Interviewer: The target is a TRAM domain-containing protein from Haloarcula: MLKQQQRSCERASVVVSPMDDDGRMELRDVEADETYEVVDYIDSELATKLRSLSAGEAVNLELLSGSESGVFGAVRIESSGPSARFQ

The starting nanobody, numbered sequentially along its chain, is: QVQLVESGGGLVQAGGSLRLSCAASGFPVSTKSMYWYRQAPGKEREWVAAILSRLKITEYADSVKGRFTISRDNAKNTVYLQMNSLKPEDTAVYYCYVLTRDGYWGQGTQVTVSA

Structure prediction before any mutation:
């Protein structure tokens, strides 16, 4: 487990697998070229917004790390600049 | 079936403290992400705090960070919100919520903070 200041990090991402019935979704970090999973959401409205995304859609996410590598919670959708909107 | 029952609300002076409880039934609180929301009169319901069970972390809205603490007691199947340094703007009905496929809300408990 990596000790942090409970601070989030931002990742420019593309949806690989849309959110399933258990609330899990898979995304690719476009800068690191790595796939990661989101399994928790800070609130229900965020979860609803992310559920509407299809594979291939771009989204810039603020994420929280847990103890497991590659598995995150979503905090918010960042609406910064054109580089955050891929498609 | 899933039920959430909030308690512990009341009238308190600014600077005071309250501890809210959310007694859950129909599921173990240790297995699901649990949330506190609040709704002030004339405003939309807003997220306050979360305990994210899969990540095993807690998070807070900026407006309450440092003053509020979410916790749980698995033996009592209960989630708590400890609210310190209360301000009049914290006045609201506070709701417990569990994130499942269908989502379930409690009925709410009123917190009123007087100046």
């Amino acid at each position: 487990m990596l000790k942090q200041q409970q601070r989030s990090c931002e990742r420019a991402s593309v949806v690989v697998s849309p959110m399933d019935d258990d609330g899990r979704m898979e995304l690719r970090d476009v800068e690191a070229d790595e796939t990661y999973e989101v399994v928790d959401y800070i609130d229900s409205e965020l979860a609803t917004k992310l559920r509407s995304l299809s594979a291939g859609e771009a989204v810039n996410l603020e994420l929280l790390s847990g103890s497991e590598s590659g598995v995150f919670g979503a905090v918010r959708i960042e609406s910064s600049g054109p580089s955050a909107r891929f498609q | 079936q899933v039920q959430l029952v909030e308690s512990g609300g009341g009238l308190v002076q600014a600077g005071g403290s309250l501890r809210l409880s959310c007694a859950a039934s129909g599921f173990p609180v240790s297995t699901k992400s649990m949330y506190w929301y609040r709704q002030a009169p004339g405003k939309e319901r807003e997220w306050v705090a979360a305990i994210l069970s899969r990540l095993k972390i807690t998070e807070y809205a900026d407006s309450v960070k440092g003053r509020f603490t979410i916790s749980r007691d698995n033996a009592k199947n209960t989630v708590y919100l400890q609210m310190n340094s209360l301000k009049p703007e914290d006045t609201a009905v506070y709701y417990c919520y569990v994130l499942t496929r269908d989502g379930y809300w409690g009925q709410g408990t009123q917190v009123t903070v007087s100046a």

Designer: All structures and binding outcomes here are computed predictions, not measurements.

Interviewer: The first step is T58V, in the binder's CDR2. Is it correct that this variant outperforms the starting sequence?

Designer: No, predicted performance is on par. Valine swaps threonine's hydroxyl for a methyl, but neither version settles into a reliable pose, so there are no contacts to interpret. The start remains the parent sequence.

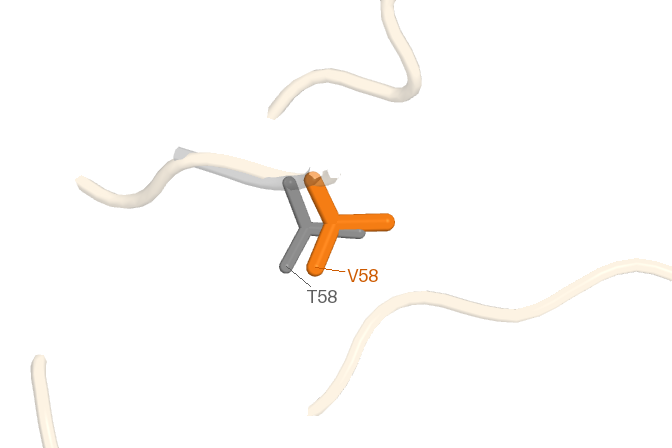
T58V, with no target residue near enough to draw; close-ups show the old side chain in gray, the new in orange and target residues in blue. The close-ups each come from a single predicted structure, whose polar contacts are dashed; the text follows the consensus of the predictions, so the two can differ.

Interviewer: With L52Q, also in CDR2, would the binder hold the target more firmly?

Designer: No, less firmly, the prediction says. A hydrophobic side chain becomes polar, but with both poses uncertain, I can't tie the loss to a contact.

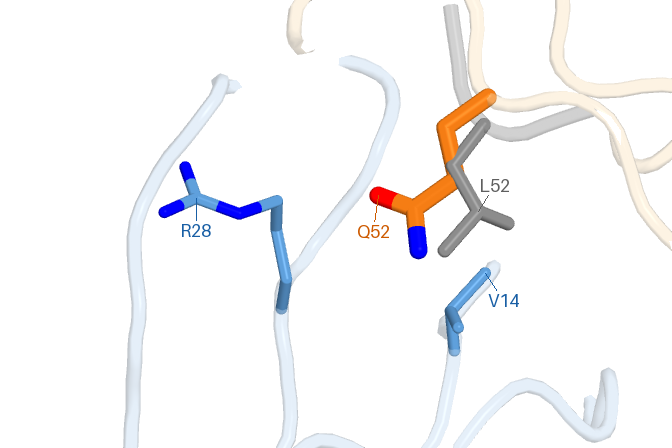
L52Q, with the old binder laid onto the new pose, near target V14 and R28.

Interviewer: Is L99M, in CDR3, better, worse or the same?

Designer: Better, as modelled. The parent sequence has no dependable pose, whereas this variant docks with M99 against the target's helical residues S44 and A47. Methionine's flexible, unbranched chain may fit these small residues more easily. L99M is carried forward.

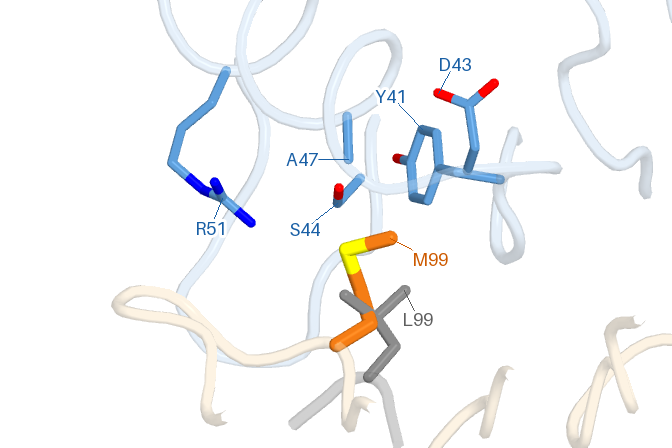
L99M with target Y41, D43, S44, A47 and R51.

Interviewer: True or false: with S33N, in CDR1, the binder no longer binds as well as the parent sequence.

Designer: True, it is predicted to bind less well. Both serine and asparagine hydrogen-bond to D40 in a target loop, so that contact doesn't explain the drop. The larger amide may simply be harder to accommodate.

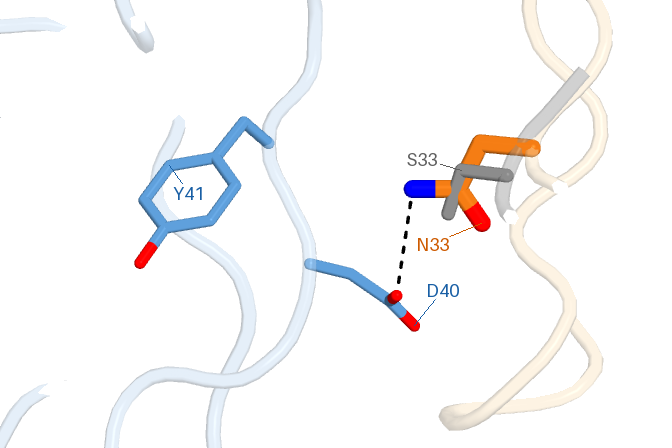
S33N with target D40 and Y41.

Interviewer: Does A50M, in CDR2, damage binding?

Designer: It does; predicted binding suffers badly. A50 only grazes the target's I42, and with methionine the pose becomes unreliable. I infer that there is little room here for a long side chain.

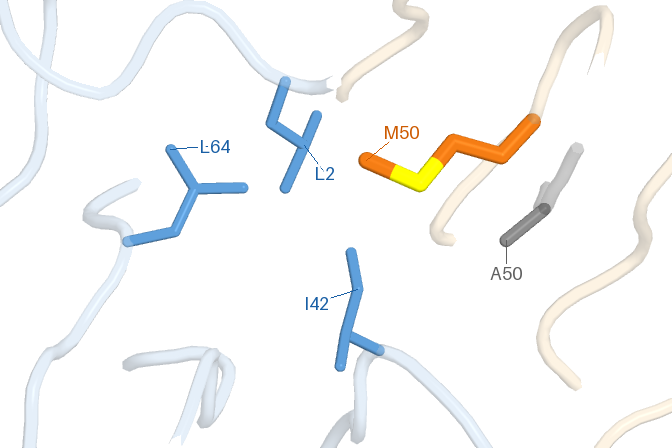
A50M with target L2, I42 and L64.

Interviewer: Is it right to say that T100G, in CDR3, outperforms the parent sequence?

Designer: No, the two are computed to be about level. T100 hydrogen-bonds through its backbone to the target's R51, while glycine just brushes that residue. Apparently neither the bond nor the side chain contributes much. The parent sequence keeps T100.

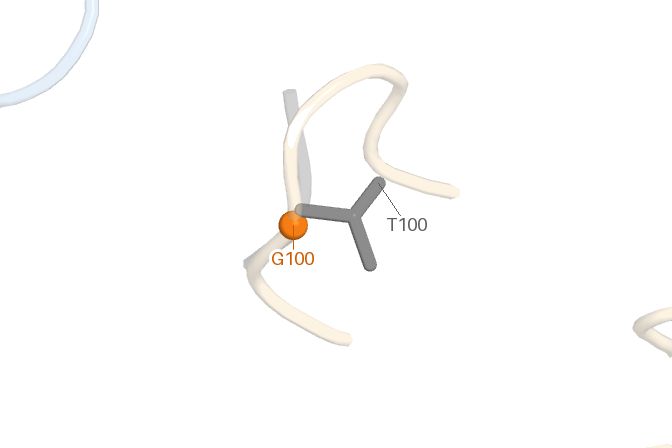
T100G, with no target residue close enough to be drawn.

Interviewer: Would L52F give a firmer hold?

Designer: No, a looser one is expected. L52 now rests against the target's D40. Phenylalanine reaches Y41 and I42 as well, but the binder's Y35 loses its packing on target D43. The ring may gain its contacts at a neighbor's expense.

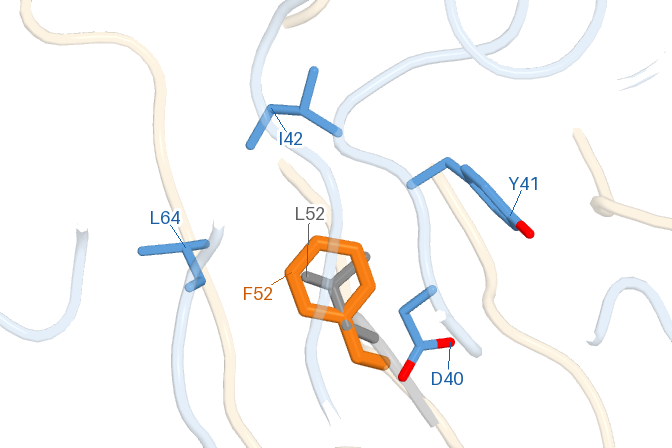
L52F with target D40, Y41, I42 and L64.

Interviewer: How does I57L, in CDR2, compare: better, worse or the same?

Designer: Better, in the prediction. Isoleucine lightly touches the target's R7 and L64, and leucine lightly touches S65 and G66. Such faint contacts don't explain the gain, though moving the branch away from the backbone may ease the fit. I57L joins L99M in the parent sequence.

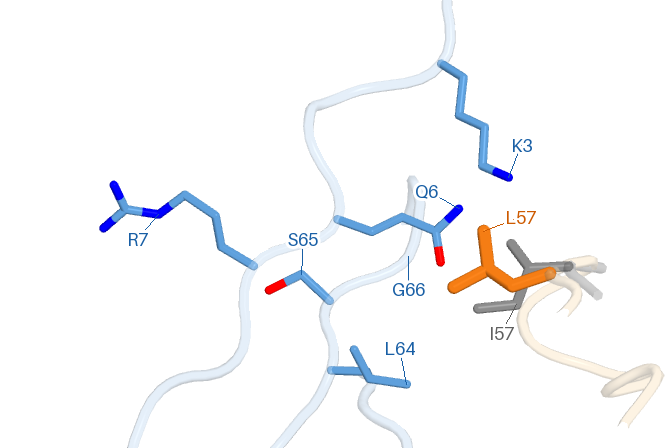
I57L with target K3, Q6, R7, L64, S65 and G66.

Interviewer: True or false: S53Q, in CDR2, leaves the binder binding less well.

Designer: False; modelled binding improves. Serine and glutamine each make only glancing contact with the target's D40, so the reason is unclear. S53Q is kept too.

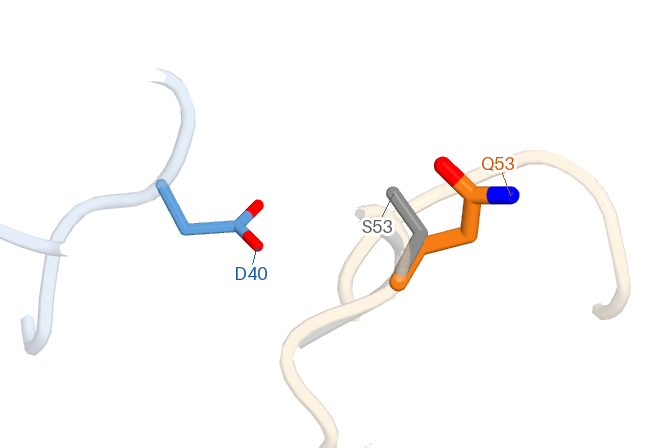
S53Q with target D40.

Interviewer: Assess whether L52H harms binding.

Designer: It does, and the predicted loss is large. Leucine's packing against target D40 gives way to an uncertain pose. Glutamine, phenylalanine and histidine all fall short here, which suggests a need for both leucine's shape and its nonpolar character.

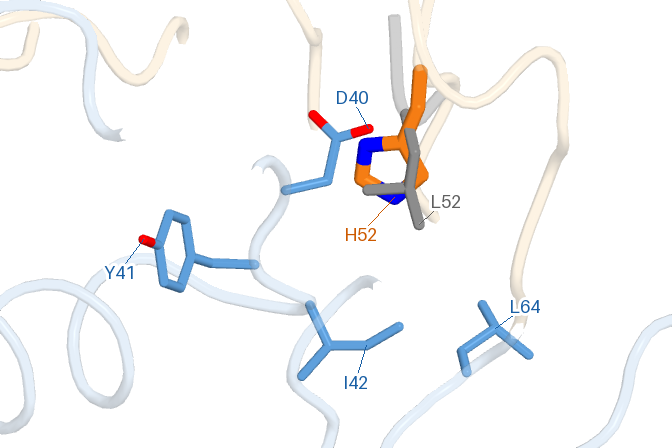
L52H, with the variant laid onto the earlier design's pose, near target D40, Y41, I42 and L64.

Interviewer: Would it be correct to say S33I outperforms the parent sequence?

Designer: No, it is predicted to underperform by a wide margin. Isoleucine packs against target D40 but cannot supply serine's hydrogen bond. Elsewhere, the binder's Q53 gains a backbone hydrogen bond to D40, and M99 picks up target Y41. However, binder Y37 loses its packing on D43, binder R54 stops packing on D22 and R24, and binder R101 nears the target's similarly charged R51. Taken with S33N, this suggests the position needs to be small as well as polar.

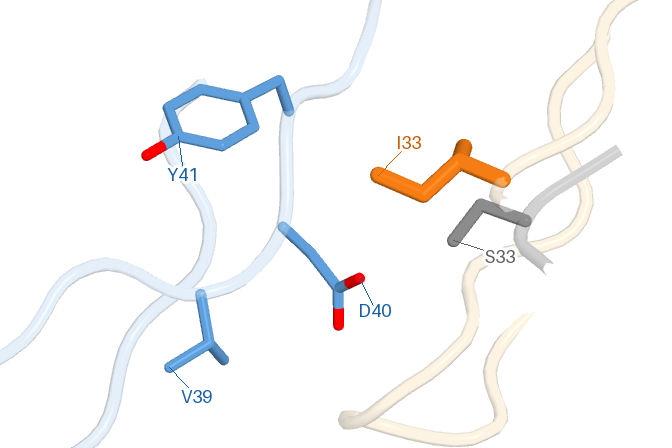
S33I with target V39, D40 and Y41.

Interviewer: If the replacement is R54L, in CDR2, does the binder hold on more firmly?

Designer: No, far less firmly in the model. Arginine hydrogen-bonds to the backbone of target D22 and V39, and packs against both and R24. Leucine keeps only the V39 packing and the backbone hydrogen bond to D40. Escaping the like charge of R24 doesn't compensate, nor does new packing of binder L55 on target G73. Arginine's reach and hydrogen-bond donors probably anchor this loop.

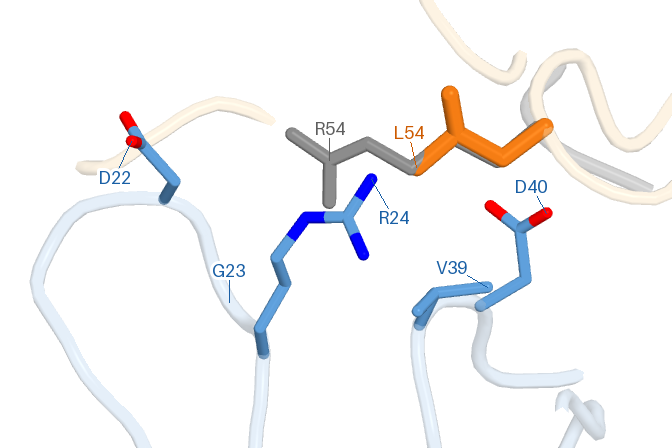
R54L with target D22, G23, R24, V39 and D40.

Interviewer: Is M99N better, worse or the same?

Designer: Much worse, as computed. Methionine's packing on target S44 and A47 shrinks to a light touch on Y41 and A47, and a new salt bridge between binder E59 and target R7 doesn't offset it. Asparagine is likely too short and polar to cover this patch of helix.

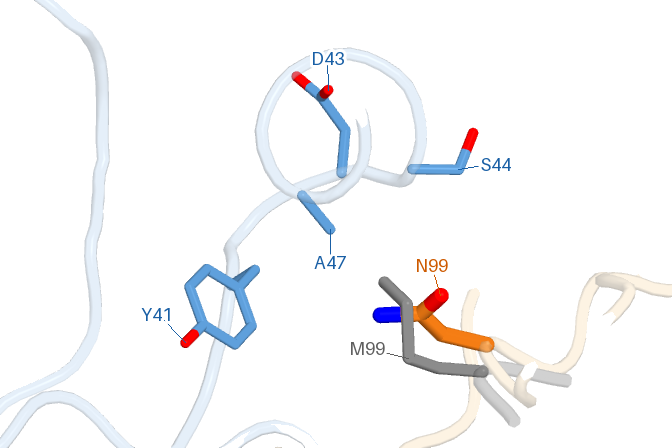
M99N with target Y41, D43, S44 and A47.

Interviewer: True or false: with L57Y, the binder no longer matches the parent sequence.

Designer: True, its predicted binding is far weaker. In the current parent sequence, L57 packs against L64 on a target strand, a natural hydrophobic pairing. With tyrosine, no trustworthy pose emerges. Since leucine also beats isoleucine, precise shape seems to matter more than bulk.

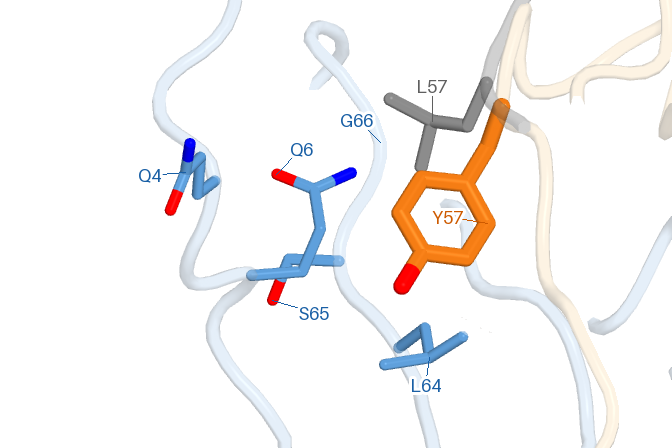
L57Y with target Q4, Q6, L64, S65 and G66.

Interviewer: Does E59T, in CDR2, damage binding?

Designer: It does; modelled binding suffers. Glutamate packs against the target's I42 and L64, whereas threonine reaches only L64. The salt bridge from binder R101 to target D21 also disappears. Glutamate may be useful here for its length, since its methylene groups can lie against hydrophobic residues.

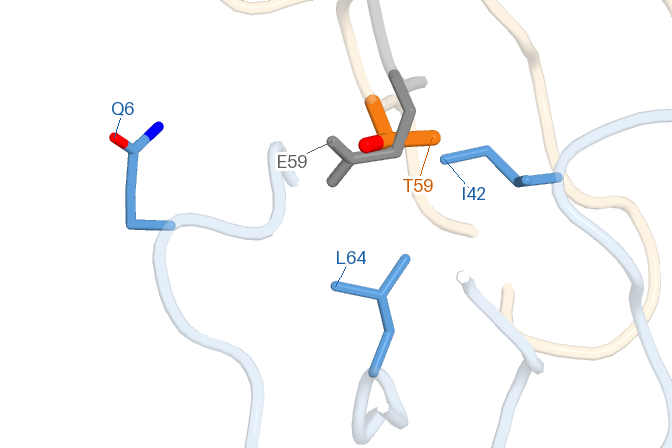
E59T with target Q6, I42 and L64.

Interviewer: Is it correct that M99L outperforms the parent sequence?

Designer: No, it is predicted to do far worse. Restoring leucine shifts the packing from target S44 and A47 to Y41 and A47, and binder R54 loses its hydrogen bond to the backbone of target V39. Both leucine and asparagine miss S44, so methionine's reach toward it may be what counts. M99 stays.

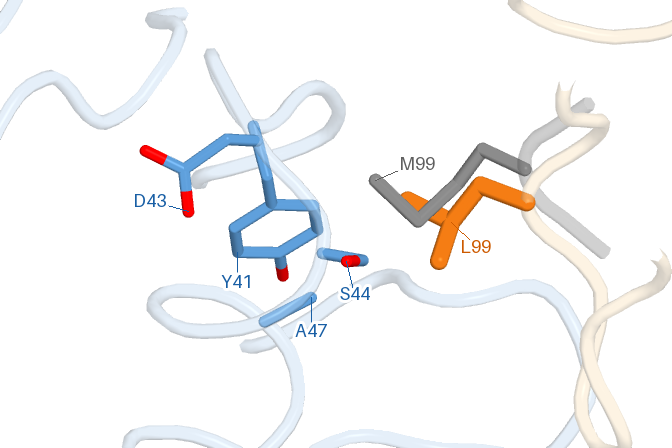
M99L with target Y41, D43, S44 and A47.

Interviewer: Which design comes out best overall?

Designer: The one carrying S53Q, I57L and L99M. It is predicted to bind far better than the start, with moderate confidence in its interface. Its sequence is: QVQLVESGGGLVQAGGSLRLSCAASGFPVSTKSMYWYRQAPGKEREWVAAILQRLKLTEYADSVKGRFTISRDNAKNTVYLQMNSLKPEDTAVYYCYVMTRDGYWGQGTQVTVSA

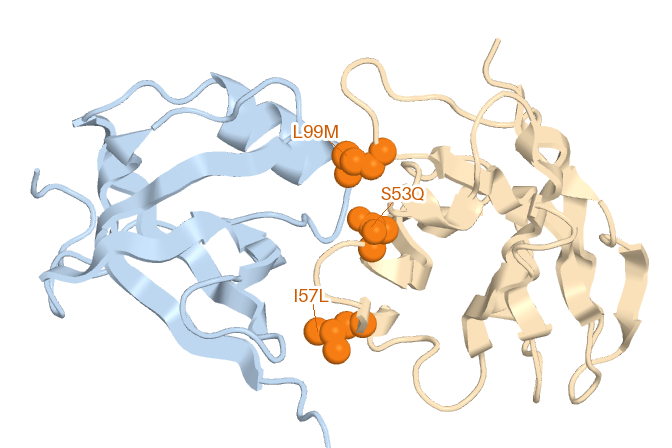
The whole final complex, with the target pale blue, the binder pale orange and side chains that differ from the start as orange spheres.

Interviewer: What does this target want from a binder?

Designer: The predictions favor gripping its stretch from V39 to A47. On the binder, that means a small hydrogen-bonding serine at 33 and a leucine at 52 against D40, a long arginine at 54 bonding to the backbone of D22 and V39, and a flexible methionine at 99 over S44 and A47. Leucine at 57 and glutamate at 59 cover target L64, and glutamine is preferred at 53 for unclear reasons.

The binder's Y35, Y37, W47 and Y97 line target residues Y41 to S44, L55 packs on V39, D40, V71 and F72, and R101 pairs with D21, though no step tests these positions directly.

The predictions argue against enlarging binder positions 33 or 50, placing rings at 52 or 57, making 52 polar, and shortening 54, 59 or 99.